Scientist: The target is a two-component transcriptional regulator of the winged helix family from the Microgenomates group, or possibly one domain of it.

Its sequence is MKRVLIVDDDSDLLKLYKQAFLNASFLVDDVSTIPSAEKLIASKKYDLILLDLLFPSTDTLSTIRFIRNKNTLNSETPILVLTNLETGEKTKKALEYGANECLFKVTQTPGAITKTALRLIGNNHSYTNH

The starting design, an 88-residue minibinder, is DKEKRKEFVEEFIEFLEEFLKSDDIEIRFLALQLIKILRKFEGSKDPKKRAYYFREIQKLTSVFLKSLDGKDKEKLRKYFDEFKKIFL

Where does the binder sit?

Colleague: Its second and third helices face a site where the target's Leu13, Leu16 and Pro110 form a hydrophobic patch, bordered by the acidic Asp10 and Asp12 and a loop running from Lys105 to Thr109. All structures and binding outcomes here are computed predictions, not laboratory measurements.

Scientist: In which direction do the binder changes p.Phe29Asn and p.Gln33Val together shift affinity?

Colleague: Sharply downward, by prediction. In helix 2, the binder's Phe29 nestles among the target's Leu13, Leu16, Tyr17 and Gln108 through Pro110, while its Gln33 touches target Leu13 and hydrogen-bonds to the Lys105 backbone. The new design cannot be placed reliably. Losing the ring or the hydrogen bond could be responsible, and we keep the starting design.

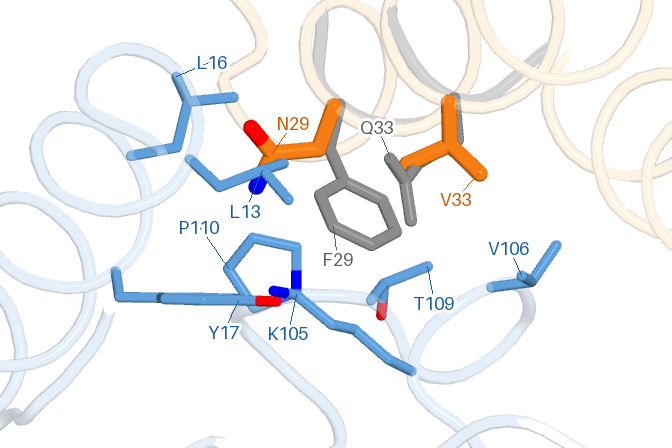
Binder changes p.Phe29Asn and p.Gln33Val are laid onto the earlier pose, with old side chains gray, new ones orange, and target residues including Leu13, Leu16 and Lys105 blue. Here and below, any dashes link polar atoms that lie close in one sampled model; some don't hold up in repeat predictions, and the text doesn't count them.

Scientist: Is p.Lys59Glu likely to harm binding?

Colleague: No, it is predicted to help, and this becomes the best design so far. Binder position 59, in helix 3, only grazes target Thr107 with either charge, and binder Ile25 loses its contact with target Pro110. The contacts don't explain the gain.

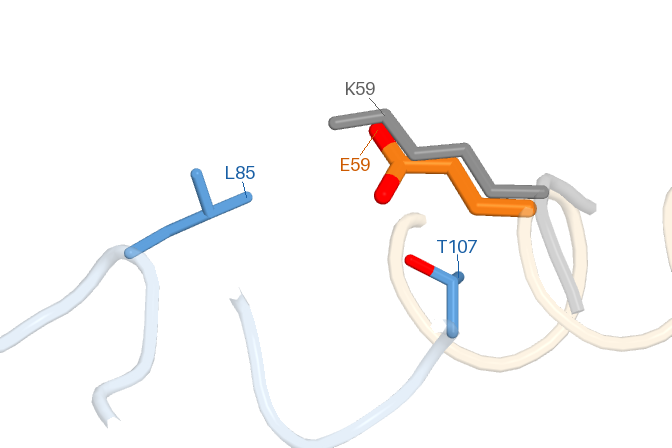
Binder change p.Lys59Glu is shown with target Leu85 and Thr107.

Scientist: Is binding up, down or flat after adding p.Gln33Gly and p.Tyr52Ile?

Colleague: Down, in the prediction, so neither stays. Glycine at binder position 33 gives up the contact with target Leu13 and the bond to the Lys105 backbone, whereas position 52 in helix 3 rests against target Glu86 either way. I suspect the glycine, which also tends to loosen helices, but the changes aren't separated.

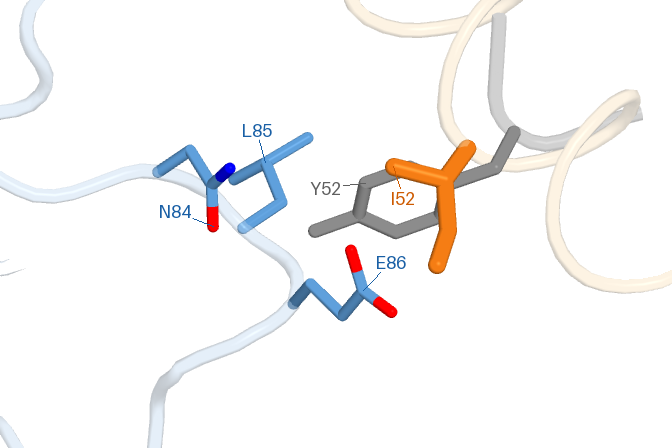
Binder change p.Tyr52Ile is shown with target Asn84, Leu85 and Glu86.

Scientist: How would you characterise the outcome of p.Glu26Leu?

Colleague: Predicted binding is severely impaired, and the change is dropped. The binder's Glu26, in helix 2, lies against target Thr109 and hydrogen-bonds to it and to the Gly111 backbone. A leucine side chain cannot accept hydrogen bonds, which may be why no dependable bound arrangement emerges.

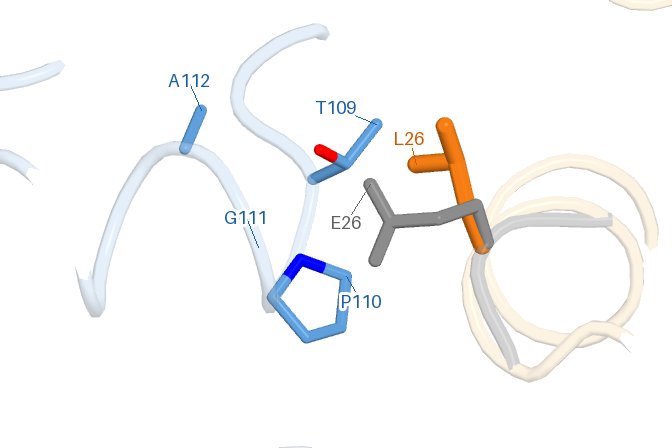
Binder change p.Glu26Leu is laid onto the earlier pose beside target Thr109 through Ala112.

Scientist: Can I order p.Ile25Ser without worrying about losing binding?

Colleague: No, binding is expected to drop steeply, so keep isoleucine. The binder's Ile25, in helix 2, covers Leu16, Gln19 and Ala20 on a target helix. With serine, the binder's placement becomes uncertain. A small polar side chain probably cannot supply that hydrophobic cover.

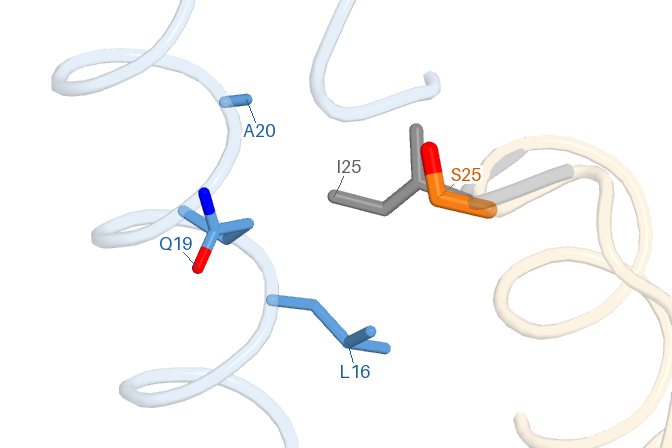
Binder change p.Ile25Ser is shown with target Leu16, Gln19 and Ala20.

Scientist: Which way does affinity move with p.Tyr52Ser and p.Glu56Asn?

Colleague: Neither way; predicted affinity is about the same, and the pair isn't adopted. In the binder's helix 3, Ser52 loses the tyrosine's contact with target Glu86, while Asn56 settles against target Val106, which glutamate only brushed. The effects may be minor or may cancel.

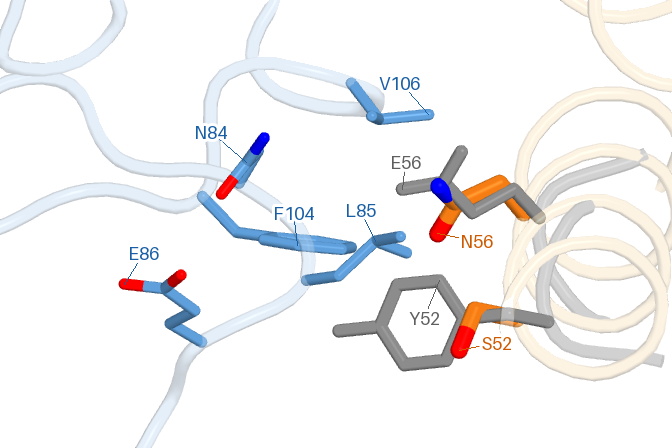
Binder changes p.Glu56Asn and p.Tyr52Ser are shown with target residues including Asn84, Glu86 and Val106.

Scientist: Would p.Glu26Arg be harmful?

Colleague: Yes, it is predicted to be very harmful, so glutamate stays. No reliable complex forms in the model. Arginine is long, positive and a hydrogen-bond donor, so it seems a poor substitute for an acceptor at target Thr109 and Gly111. That reading fits the leucine result too.

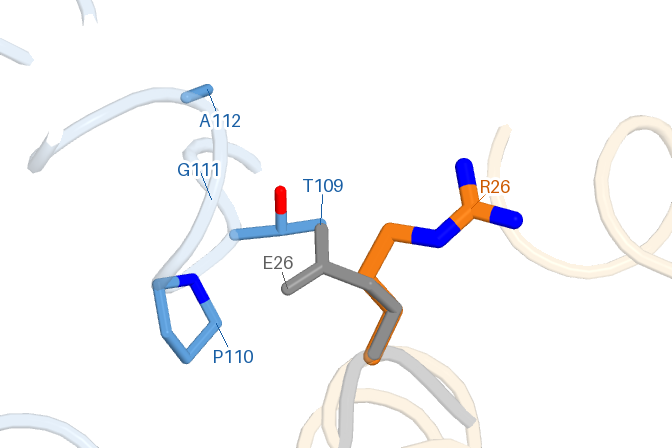
Binder change p.Glu26Arg is laid onto the earlier pose beside target Thr109 through Ala112.

Scientist: Up, down or flat after p.Glu56Tyr?

Colleague: Modelled binding is down, and the change is left behind. Where the binder's Glu56 skims target Asn84 and Val106, tyrosine presses against Leu85 and Val106 and hydrogen-bonds to the Leu85 backbone. The contacts look richer, so they don't account for the loss.

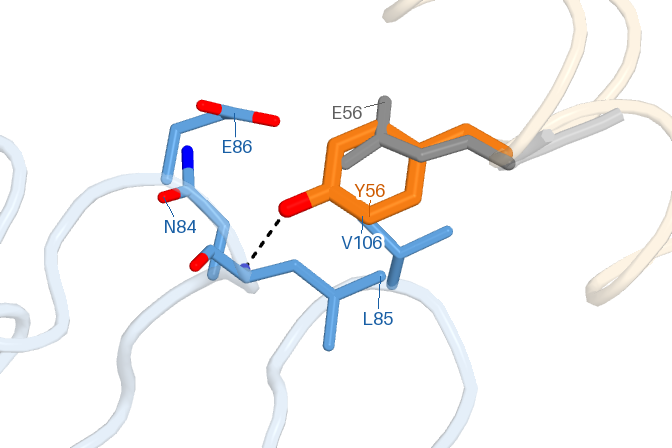
Binder change p.Glu56Tyr is shown with target Asn84, Leu85, Glu86 and Val106.

Scientist: What is the binding outcome of p.Leu30Asn?

Colleague: Greatly impaired binding is predicted, so leucine remains. The binder's Leu30, in helix 2, sits against target Thr109, which asparagine scarcely reaches. Leucine may matter both for its own packing and for sheltering the hydrogen bond from binder Glu26 to that threonine.

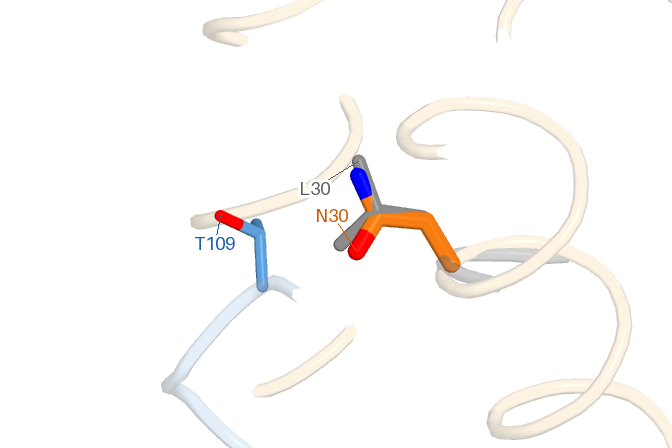
Binder change p.Leu30Asn is shown with target Thr109.

Scientist: Could I order p.Lys36Gly with p.Arg55Phe and expect to keep binding?

Colleague: No, a large drop is predicted, and neither is kept. Glycine removes the salt bridge from the binder's Lys36, in helix 2, to target Asp10. In helix 3, binder Phe55 gains contact with target Leu85, where arginine had no lasting partner. The missing bridge is a plausible cause, though either change could contribute.

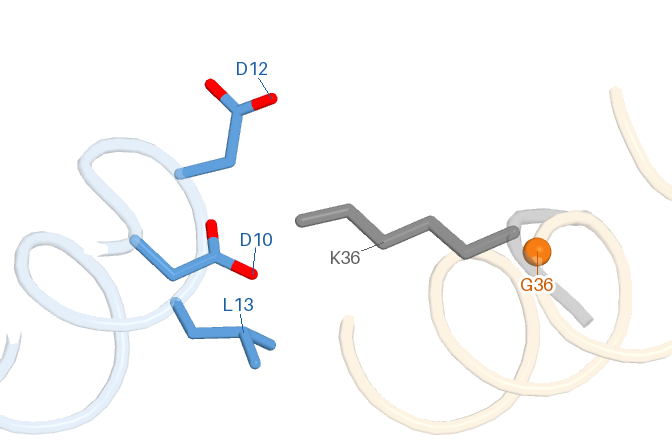
Binder change p.Lys36Gly is shown with target Asp10, Asp12 and Leu13.

Scientist: In which direction do p.Phe29Leu and p.Leu60Tyr take affinity?

Colleague: Far downward, as computed, so both are discarded. The model finds no convincing placement. Leucine at binder position 29 may underfill the ring's space between target Leu13, Leu16 and Pro110. Alternatively, tyrosine may crowd the spot where binder Leu60, in helix 3, meets target Val106.

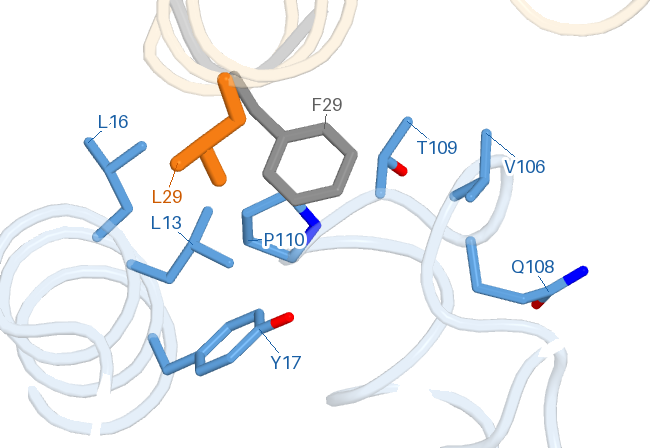
Binder change p.Phe29Leu is laid onto the earlier pose among target residues including Leu13, Leu16 and Pro110.

Scientist: Are p.Arg28Asn and p.Lys36Arg likely to hurt?

Colleague: No, they are predicted to be beneficial, and both join the best design so far. In helix 2, binder Asn28 rests on target Leu16, which arginine only grazes in the preceding best design. Binder Arg36 keeps the salt bridge to target Asp10 and extends it to Asp12, plausibly because its broad charged group can span both acids.

Elsewhere, binder Glu59 and Leu60 close onto target Thr107, and binder Ile25 trades target Ala20 for Pro110. Binder Phe29 and Leu32 lose target Tyr17 and Asp12, respectively. Neither change can take the credit alone.

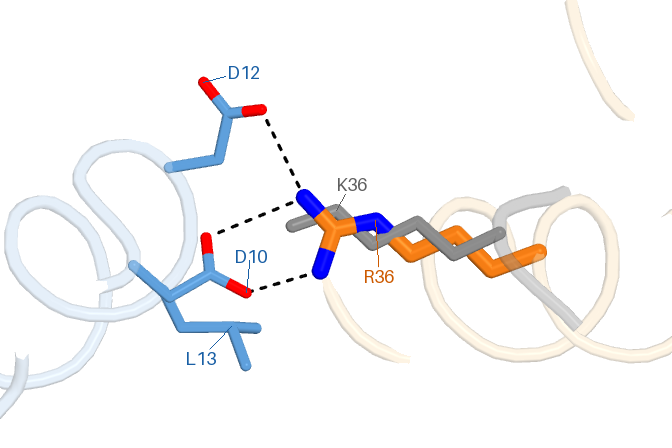
Binder change p.Lys36Arg is shown with target Asp10, Asp12 and Leu13.

Scientist: Does p.Phe29Asp leave binding up, down or flat?

Colleague: Far down, by prediction, so phenylalanine stays. The binder's ring lies among target Leu13, Leu16 and Gln108 through Pro110, and with aspartate no trustworthy fit appears. Burying a short, charged side chain in that largely nonpolar hollow is probably costly.

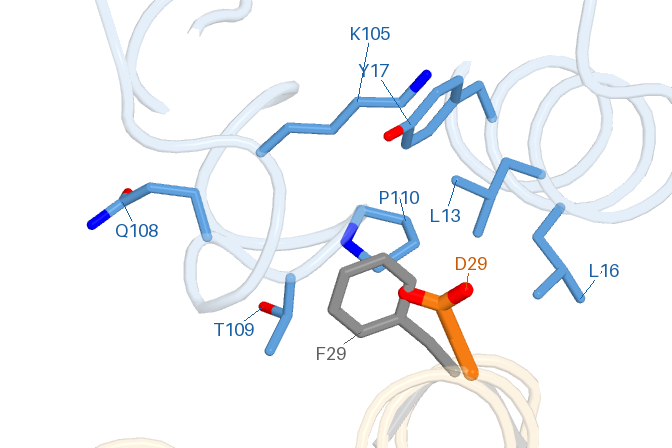
Binder change p.Phe29Asp is laid onto the earlier pose among target residues including Leu13, Leu16 and Pro110.

Scientist: How would you describe binding with p.Glu3Lys and p.Asn28Ala?

Colleague: Impaired, in the model, and neither is carried forward. Binder position 3, in helix 1, makes no lasting target contact either way. Binder Ala28 hardly reaches target Leu16, where asparagine sat snugly. That may explain the loss, although an indirect effect of the charge reversal remains possible.

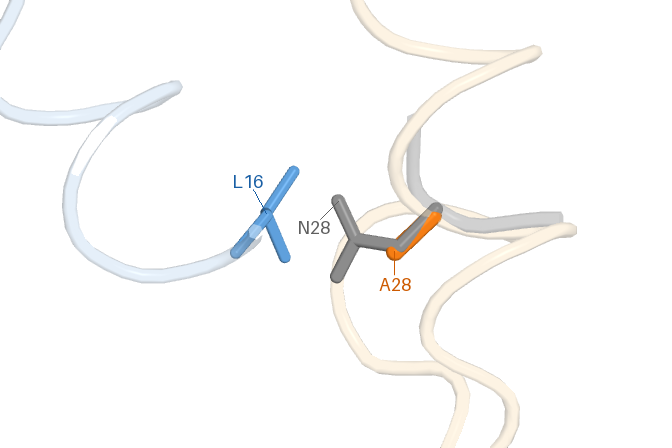
Binder change p.Asn28Ala is shown with target Leu16.

Scientist: Can I order p.Glu56Ile with p.Val63Ile without sacrificing binding?

Colleague: Yes, binding is expected to improve, making this the best design so far. In helix 3, binder position 56 shifts from target Val106 to Phe104, an aromatic surface that should suit isoleucine. Binder Ile63 lightly touches target Thr107 and Thr109, where valine brushed only the latter. Binder Gln33 and Tyr52 lose their packing against target Leu13 and Leu85, respectively. The new hydrophobic contact may drive the gain, but it isn't isolated.

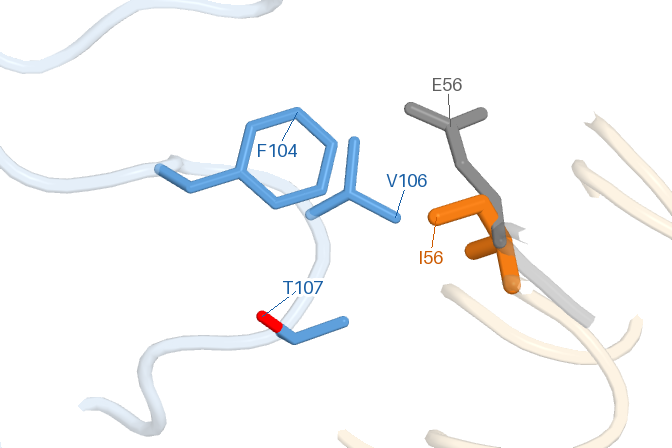
Binder change p.Glu56Ile is shown with target Phe104, Val106 and Thr107.

Scientist: Which way do p.Glu26Asp and p.Ile37Thr shift affinity?

Colleague: Neither way appreciably, by prediction, so they aren't adopted. Binder Asp26 preserves the hydrogen bonds to target Thr109 and the Gly111 backbone, suggesting that a shorter carboxylate can serve. Binder Thr37, in helix 2, just reaches target Val106, where isoleucine had no stable contact. Binder Glu59 gains a hydrogen bond to target Thr107, while binder Gln33 loses its bond to target Lys105.

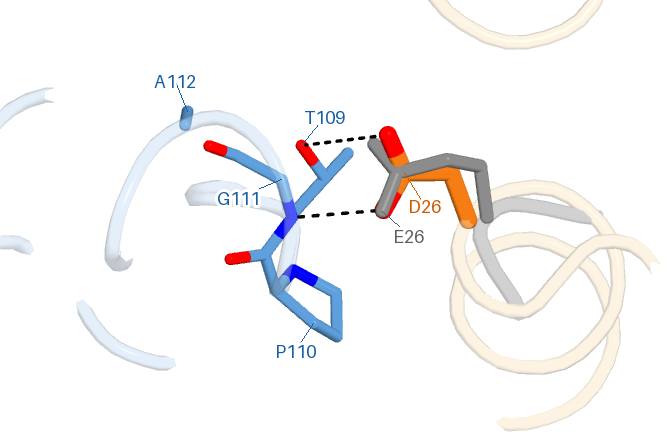
Binder change p.Glu26Asp is shown with target Thr109 through Ala112.

Scientist: Is p.Glu18Lys together with p.Glu26Asp likely to be harmful?

Colleague: No, it is predicted to be neutral, and the best design so far stands. Binder position 18, in helix 1, has no consistent target partner with either charge. Binder Asp26 again reproduces glutamate's contacts with target Thr109 and Gly111.

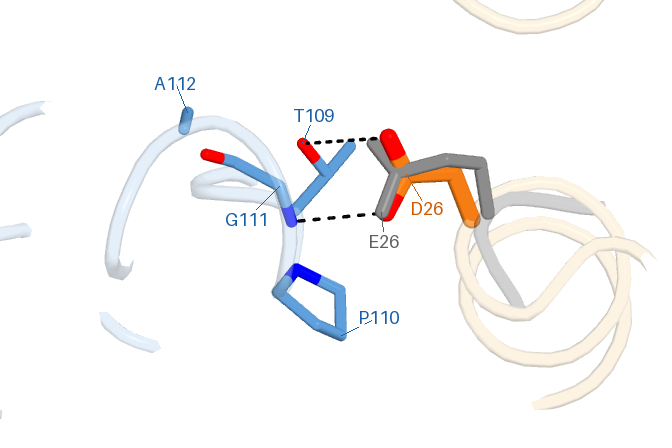
Binder change p.Glu26Asp is shown beside target Thr109, Pro110, Gly111 and Ala112.

Scientist: How would you characterise binding after p.Phe29Gln?

Colleague: Severely impaired, as modelled, so the change is rejected. The design has no dependable position on the target. Flexible, polar glutamine probably cannot replace the ring's broad nonpolar face against target Leu13, Leu16 and Pro110.

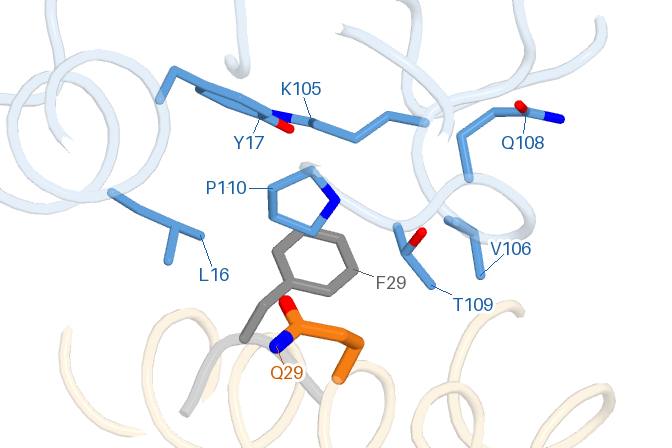
Binder change p.Phe29Gln is laid onto the earlier pose among target residues including Leu16, Thr109 and Pro110.

Scientist: Which design is best overall?

Colleague: The one carrying p.Arg28Asn, p.Lys36Arg, p.Glu56Ile, p.Lys59Glu and p.Val63Ile. Its predicted binding is far better than the starting design's, and its interface is modelled with confidence.

Its sequence is DKEKRKEFVEEFIEFLEEFLKSDDIEINFLALQLIRILRKFEGSKDPKKRAYYFRIIQELTSIFLKSLDGKDKEKLRKYFDEFKKIFL

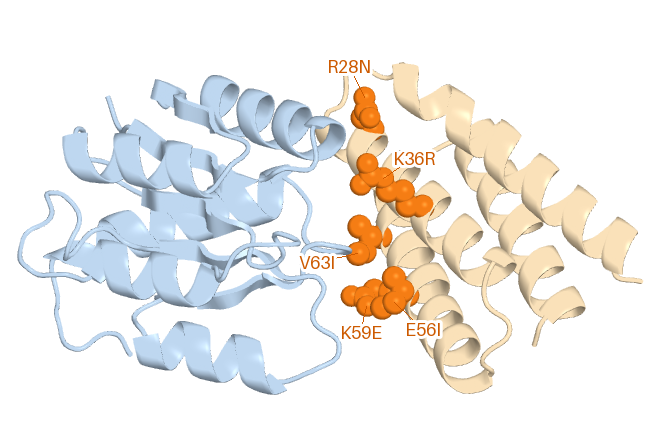
The whole final complex shows the target in pale blue and the binder in pale orange, with side chains that differ from the start as orange spheres.

Scientist: What does this target want from a binder?

Colleague: The predictions favor an interface carried by the binder's helix 2. Its core is an aromatic Phe29 among target Leu13, Leu16 and Pro110, flanked by the binder's hydrophobic Ile25 and Leu30. Binder position 26 calls for a carboxylate, glutamate or aspartate, to meet target Thr109 and Gly111.

On evidence from paired changes, they also favor binder Gln33 bonding to the target's Lys105 and Val106 backbone, binder Arg36 facing target Asp10 and Asp12, and binder Asn28 against target Leu16. In the binder's helix 3, they favor Glu59 near target Thr107, and isoleucines together at 56 and 63, the former against target Phe104.

They argue against smaller or polar replacements at binder position 29, polar ones at 25 and 30, losing the acid at 26, and tyrosine at 56. Less certainly, they disfavor glycine at 33 or 36, which removes the polar links around the hydrophobic core.